# Designing a nanobody against a cupin domain

A phenylalanine lies on a strand of this target, an oily ring in a site otherwise rich in acidic side chains. It belongs to an (S)-ureidoglycine aminohydrolase cupin domain-containing protein, and the binder is a 125-residue nanobody. Every structure here is a computed model, and every binding outcome is a prediction drawn from those models.

Target sequence: MSDRLIRFDKAAMEPETGAPDKAKVRSGRPTQKTWNFEDDGNGLFAGIWESSAGEWDVEYTEWEFFHILEGVSVLTEEGGEPVKLTAGDSFVIRPGFKGRWRVVEPTKKHYVVKV

Starting nanobody: QVQLVETGGGLVQAGGSLRLSCAASGRTIKSYTVAWFRQAPGTEREFVALINFLGKTNYADSVKGRFVISRDNDKNMAYLQMNSLKSEDTAIYYCGAVFLFRPTPTLSDDQYSYWGQGTQVTVSS

Numbering runs sequentially along each chain, with no antibody scheme. Each candidate is built on and compared with the reference, the best design so far.

1. How do Phe53 to Leu and Arg102 to Asn rate as changes to binding? Prediction: beneficial, most likely. In CDR2, Leu53 rests against target Phe45 and Val115, as the ring did. In CDR3, position 102 trades a salt bridge with target Glu62 for a hydrogen bond to the backbone of Glu59. Neither replacement can claim the gain alone, and both enter the reference.

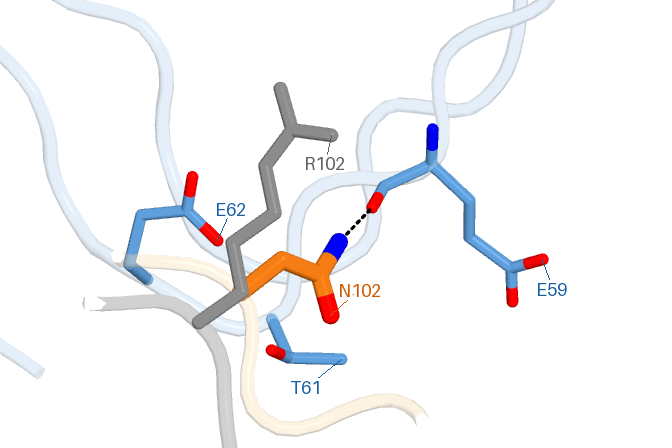
Arg102 to Asn near target Glu59, Thr61 and Glu62, with the old side chain gray, the new one orange and target residues blue. Here and below, any dashes link polar atoms that lie close in one sampled model; the text counts only contacts that most of the models share.

2. What do Tyr32 to Phe and Phe99 to Arg do to the bound state? Prediction: they destabilise it. Without its hydroxyl, CDR1 residue 32 loses its hydrogen bond to target Glu16 and hardly reaches it. Arg99 in CDR3 gains salt bridges with target Glu16 and Asp39 but leaves Phe45. The new charge pairs apparently cannot repay those losses.

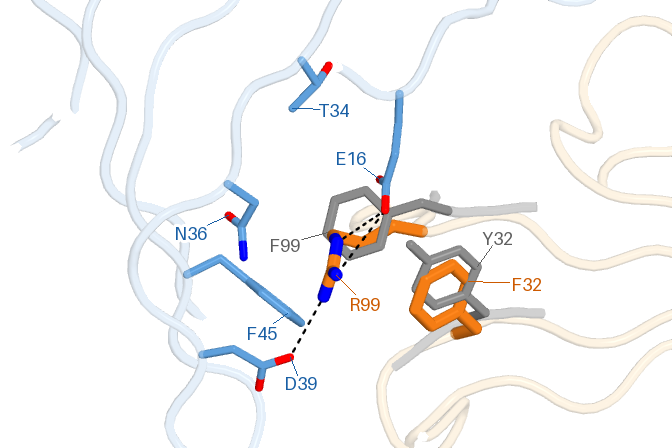
Phe99 to Arg and Tyr32 to Phe beside target Glu16, Asn36, Asp39 and Phe45.

3. Can a candidate with Ser31 to Asn, Pro103 to Leu and Asp110 to Tyr out-bind the reference? Prediction: no, it falls short. Asn31 in CDR1 keeps serine's contacts with target Asp39 and Phe45. In CDR3, Leu103 only grazes target Thr61, where proline packed, and Tyr110 lies against target Asp21 and Lys22 without the old salt bridge to Lys22. Binder Phe99 also leaves target Phe45, so the blame is hard to place.

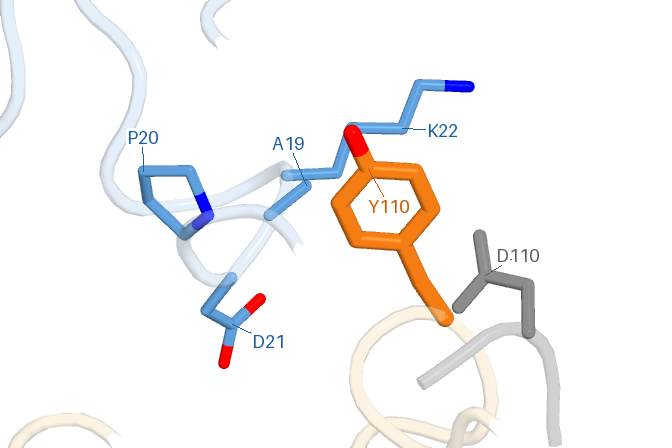
Asp110 to Tyr near target Asp21 and Lys22.

4. Should Tyr32 to Asp and Phe101 to Ser go into affinity maturation? Prediction: no, they seem to undermine binding badly. The model cannot place this candidate reliably. Aspartate would put a negative charge where tyrosine bonded to target Glu16, and serine is probably too small and polar to replace a CDR3 ring covering target Phe45, Tyr111 and Val113.

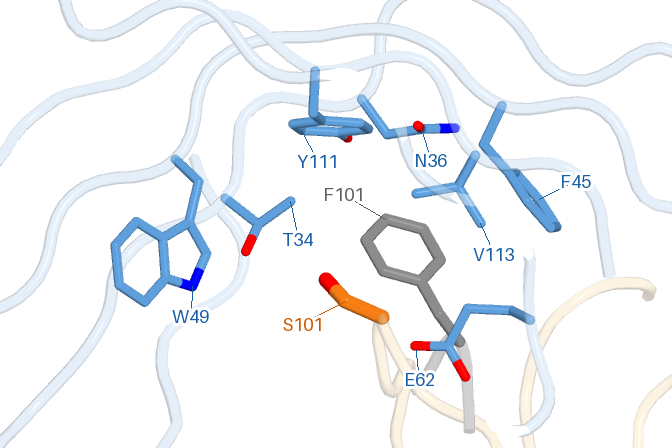
Phe101 to Ser, laid onto the earlier design's pose, near target Phe45, Tyr111 and Val113.

5. Does the binder attach better after Phe101 to Tyr and Tyr114 to Arg? Prediction: no, it attaches far less well. No dependable binding arrangement emerges. Tyr101 would bring a hydroxyl to the hydrophobic patch around target Phe45, while CDR3 residue 114 gives up a ring that both packed against and hydrogen-bonded to target Glu16. Either could be costly.

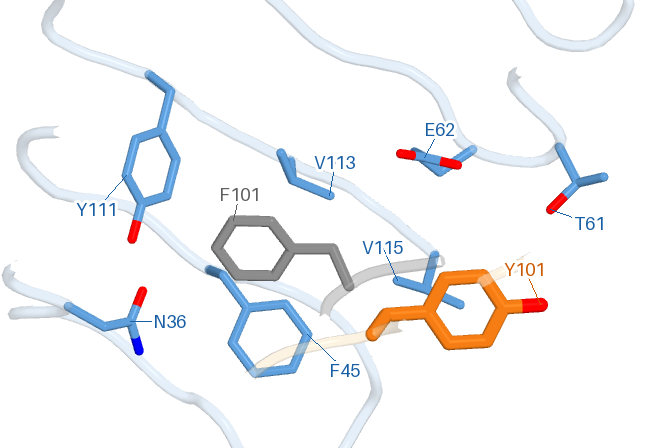
Phe101 to Tyr near target Phe45, Tyr111 and Val113.

6. How do Thr104 to Leu, Asp110 to Tyr and Gln111 to Glu, all in CDR3, rate for binding? Prediction: very harmful, most likely. Leu104 reaches target Glu59 and Thr61, where threonine had no lasting contact. Tyr110 still touches target Lys22 but loses the salt bridge. Glu111, closer in than glutamine, bonds to the backbone of target Asp21 yet sits near its negative side chain, so repulsion is a plausible culprit.

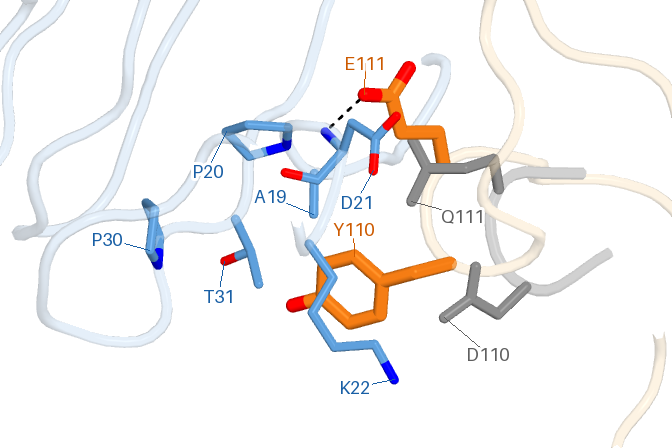
Gln111 to Glu and Asp110 to Tyr near target Pro20, Asp21 and Lys22.

7. How do Arg27 to Tyr and Phe101 to Tyr affect the bound state? Prediction: they destabilise it severely. The modelled placement is again uncertain. In the reference, Arg27 in CDR1 forms a salt bridge with target Glu16 and a hydrogen bond to the backbone of Glu14. Tyrosine cannot supply that charge, though the added hydroxyl at 101 may also contribute.

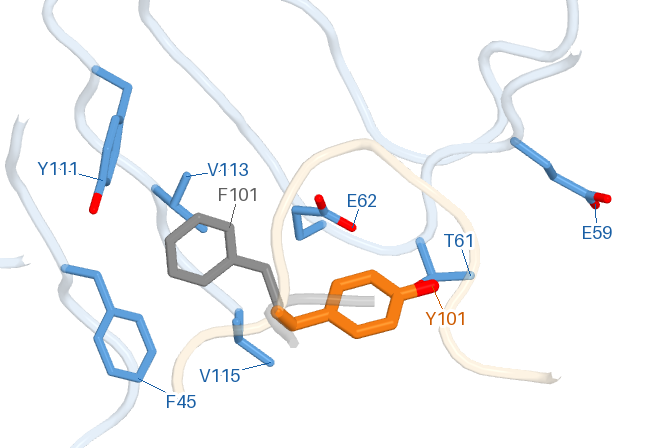
Phe101 to Tyr among target Phe45, Glu62, Tyr111 and Val113.

8. Can Asn102 to Asp with Tyr114 to Gly beat the reference? Prediction: no, it binds more weakly. Residue 102 shifts its hydrogen bond from the backbone of target Glu59 to Thr61, bringing a negative charge to an already acidic stretch. Gly114 has no side chain to hold target Glu16. Both changes plausibly hurt.

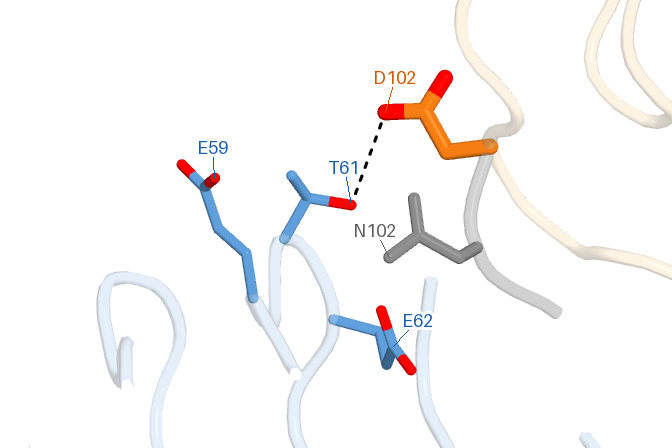
Asn102 to Asp near target Glu59, Thr61 and Glu62.

9. Do Ser31 to Asn and Leu53 to Met belong in a maturation round? Prediction: no, they appear to weaken binding. Both keep their target partners, Asp39 and Phe45 for residue 31, and Phe45 and Val115 for residue 53. Binder Lys30 gains a salt bridge to target Asp39 while binder Phe99 leaves target Phe45, as in the earlier Asn31 candidate. That displacement may matter, but the contacts give no clear explanation.

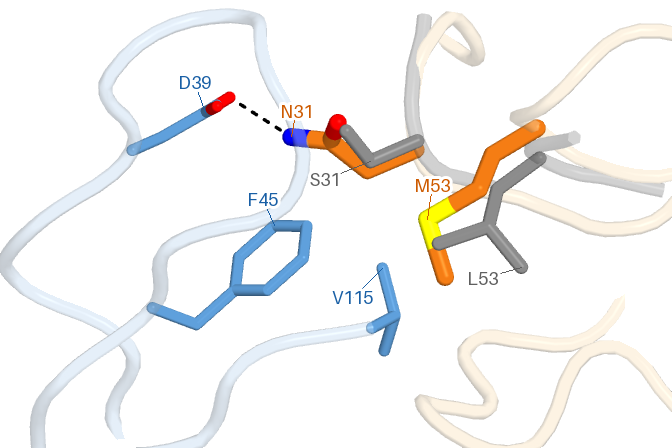
Ser31 to Asn and Leu53 to Met near target Asp39, Phe45 and Val115.

10. Is attachment better after Ser31 to Glu and Tyr32 to Leu? Prediction: no, it is much worse. The model finds no convincing fit. Glu31 would face the like charge of target Asp39, to which serine hydrogen-bonded, and leucine cannot donate tyrosine's hydrogen bond to target Glu16.

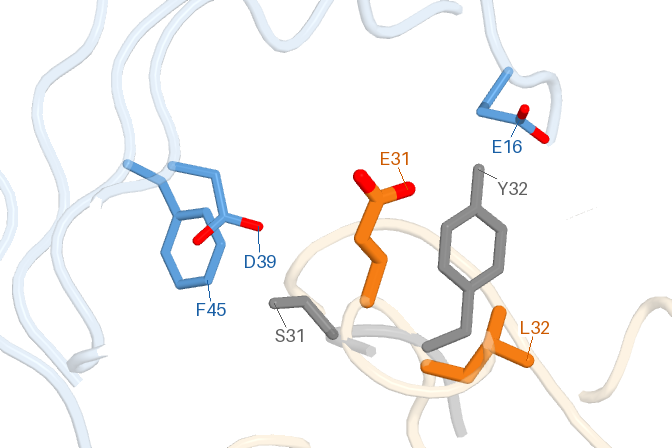
Ser31 to Glu and Tyr32 to Leu near target Glu16, Asp39 and Phe45.

11. How do Pro103 to Leu and Thr104 to Leu rate for binding? Prediction: beneficial, most likely. Where proline leaned on target Thr61, Leu103 hydrogen-bonds to it through the backbone, and its side chain meets target Val115. Leu104 adds packing against target Glu59 and Thr61 that threonine lacked. Each replacement appeared earlier in a losing candidate, so their value seems to depend on their company. Both join the reference.

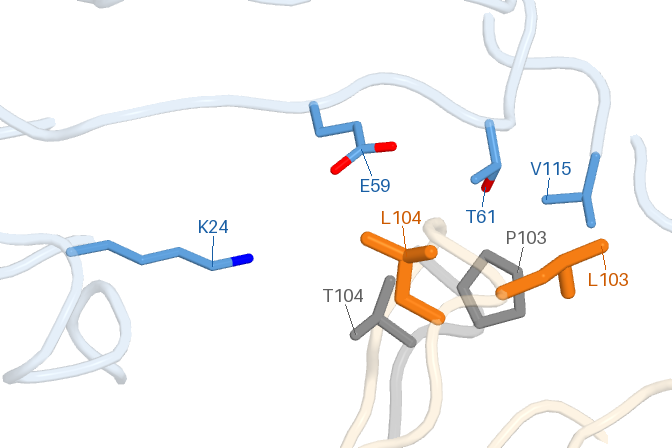
Pro103 to Leu and Thr104 to Leu near target Glu59, Thr61 and Val115.

12. What happens to the bound state with Phe101 to Tyr and Asn102 to Asp? Prediction: it is destabilised. Tyr101 leaves target Phe45 and Glu62 for Trp49 and hydrogen bonds with Glu64 and Lys109. Asp102 loses the bond to the backbone of target Glu59, and both neighbouring leucines lose contacts with target Thr61. The hydroxyl may find partners at the expense of the loop's fit.

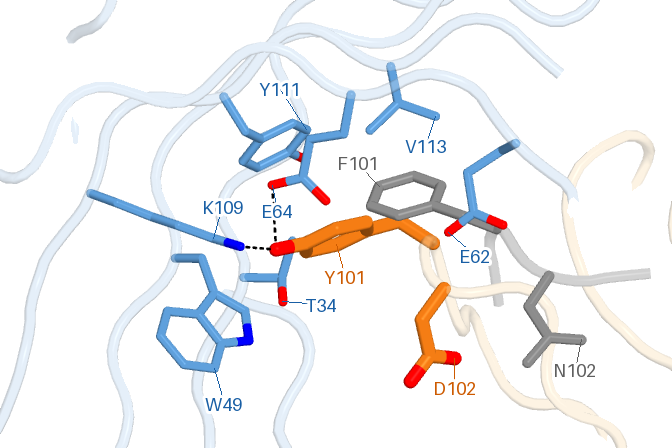
Phe101 to Tyr and Asn102 to Asp, with target Trp49, Glu62, Glu64 and Lys109.

13. Can a candidate with Tyr32 to Arg and Ser108 to Ala out-bind the reference? Prediction: no, it falls far short. Arg32 replaces tyrosine's hydrogen bond and packing with a salt bridge to target Glu16, but binder Arg27 loses its own, and binder Phe99 leaves target Asn36 and Phe45. Residue 108 in CDR3 has no stable contact in either form, so the new arginine is the likelier cause.

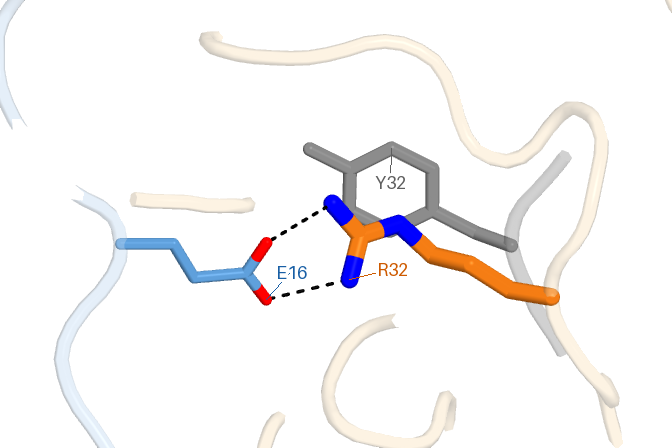
Tyr32 to Arg beside target Glu16.

14. Should Leu53 to Val, Phe101 to Leu and Asp110 to Tyr go into affinity maturation? Prediction: yes, they seem to boost binding. Val53 keeps target Phe45 but drops Val115, and Leu101 keeps target Phe45 and Tyr111 but drops Glu62 and Val113. In this reference, Asp110 sits near the like-charged target Asp21. Tyr110 hydrogen-bonds to that aspartate and packs against it and Lys22. Relieved repulsion may explain the gain, though Tyr110 also featured in two losing candidates. All three enter the reference.

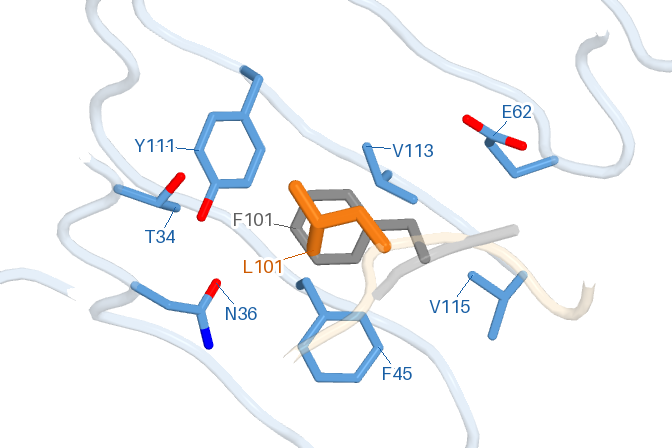
Phe101 to Leu near target Phe45, Tyr111 and Val113.

15. Does the binder attach better after Ser31 to Gly, Leu54 to Ile and Leu104 to Asn? Prediction: no, it attaches far less well. With no trustworthy placement, the causes cannot be separated. Glycine removes the hydroxyl that bonded to target Asp39, isoleucine reshapes a CDR2 contact with target Asn42 and Val115, and asparagine makes the residue against target Thr61 polar.

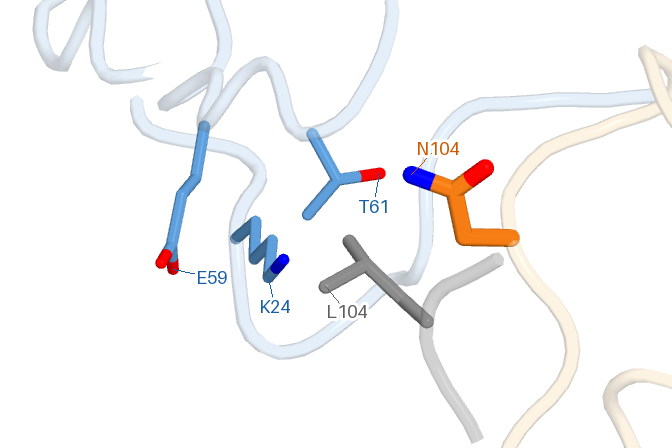
Leu104 to Asn, laid onto the earlier design's pose, near target Glu59 and Thr61.

16. How do Ser31 to Ile and Tyr32 to Ala rate for binding? Prediction: very harmful, most likely. The model fails to settle on an arrangement. Both CDR1 hydroxyls are gone, which presumably costs the hydrogen bonds to target Asp39 and Glu16, and alanine is too short to reproduce the ring's packing.

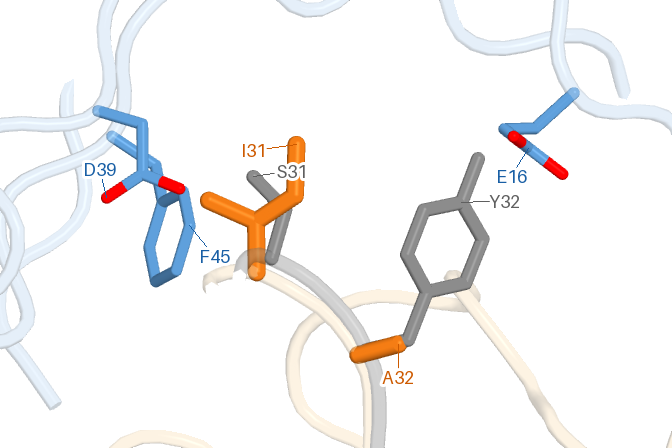
Ser31 to Ile and Tyr32 to Ala, laid onto the earlier design's pose, near target Glu16, Asp39 and Phe45.

17. What do Arg27 to Tyr and Phe99 to Tyr do to the bound state? Prediction: they destabilise it greatly. The modelled complex is unreliable. Residue 27 again loses the charge that paired with target Glu16, and residue 99 adds a hydroxyl to a ring nestled among target Glu16, Thr34, Asn36 and Phe45, where there may be little room.

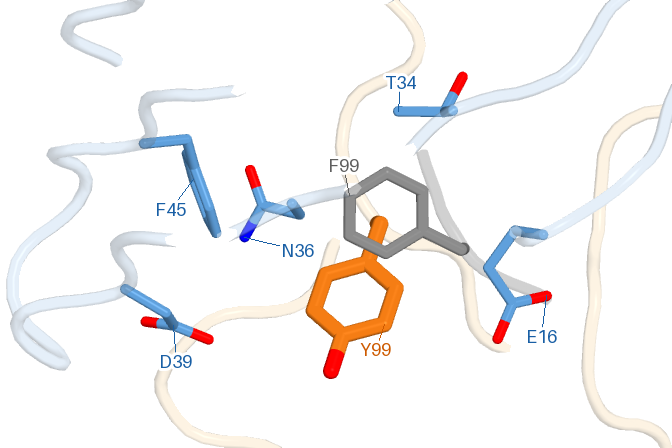
Phe99 to Tyr among target Glu16, Thr34, Asn36 and Phe45.

The best design overall is candidate 14, with a confidently modelled interface and far better predicted binding than the start. It differs from the start by Val53, Leu101, Asn102, Leu103, Leu104 and Tyr110.

Final nanobody: QVQLVETGGGLVQAGGSLRLSCAASGRTIKSYTVAWFRQAPGTEREFVALINVLGKTNYADSVKGRFVISRDNDKNMAYLQMNSLKSEDTAIYYCGAVFLLNLLPTLSDYQYSYWGQGTQVTVSS

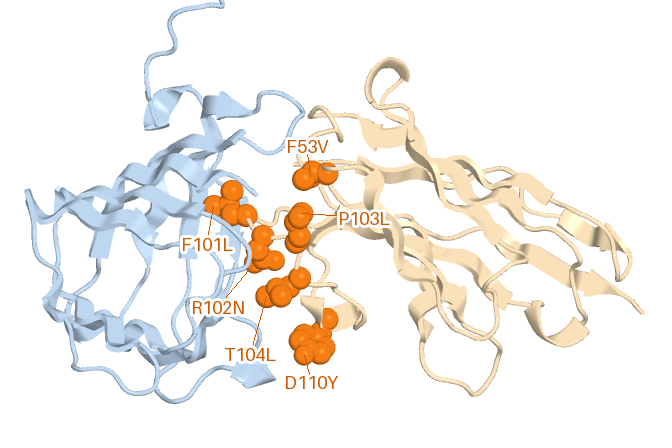
The final complex, with the target pale blue, the binder pale orange and side chains that differ from the start as orange spheres.

What does this target want? The predictions favor hydrogen-bond donors at its acids: binder Arg27, Tyr32 and Tyr114 around target Glu16, and a small Ser31 at target Asp39. Every candidate that altered one of these lost, though always with other replacements present.

Around target Phe45, they favor hydrophobic side chains: Phe99, with valine at 53 and leucine at 101 in the best design. Leucines at 54, 103 and 104 extend that cover to target Val115 and Thr61. Neutral residues appear to suit the acidic edges, with Asn102 near target Glu59, and Tyr110 and Gln111 at target Asp21.

The predictions argue against adding negative charge beside the target's acids, putting hydroxyls at 99 or 101, and trading well-packed rings for arginine. On this surface, an extra salt bridge does not guarantee better predicted binding.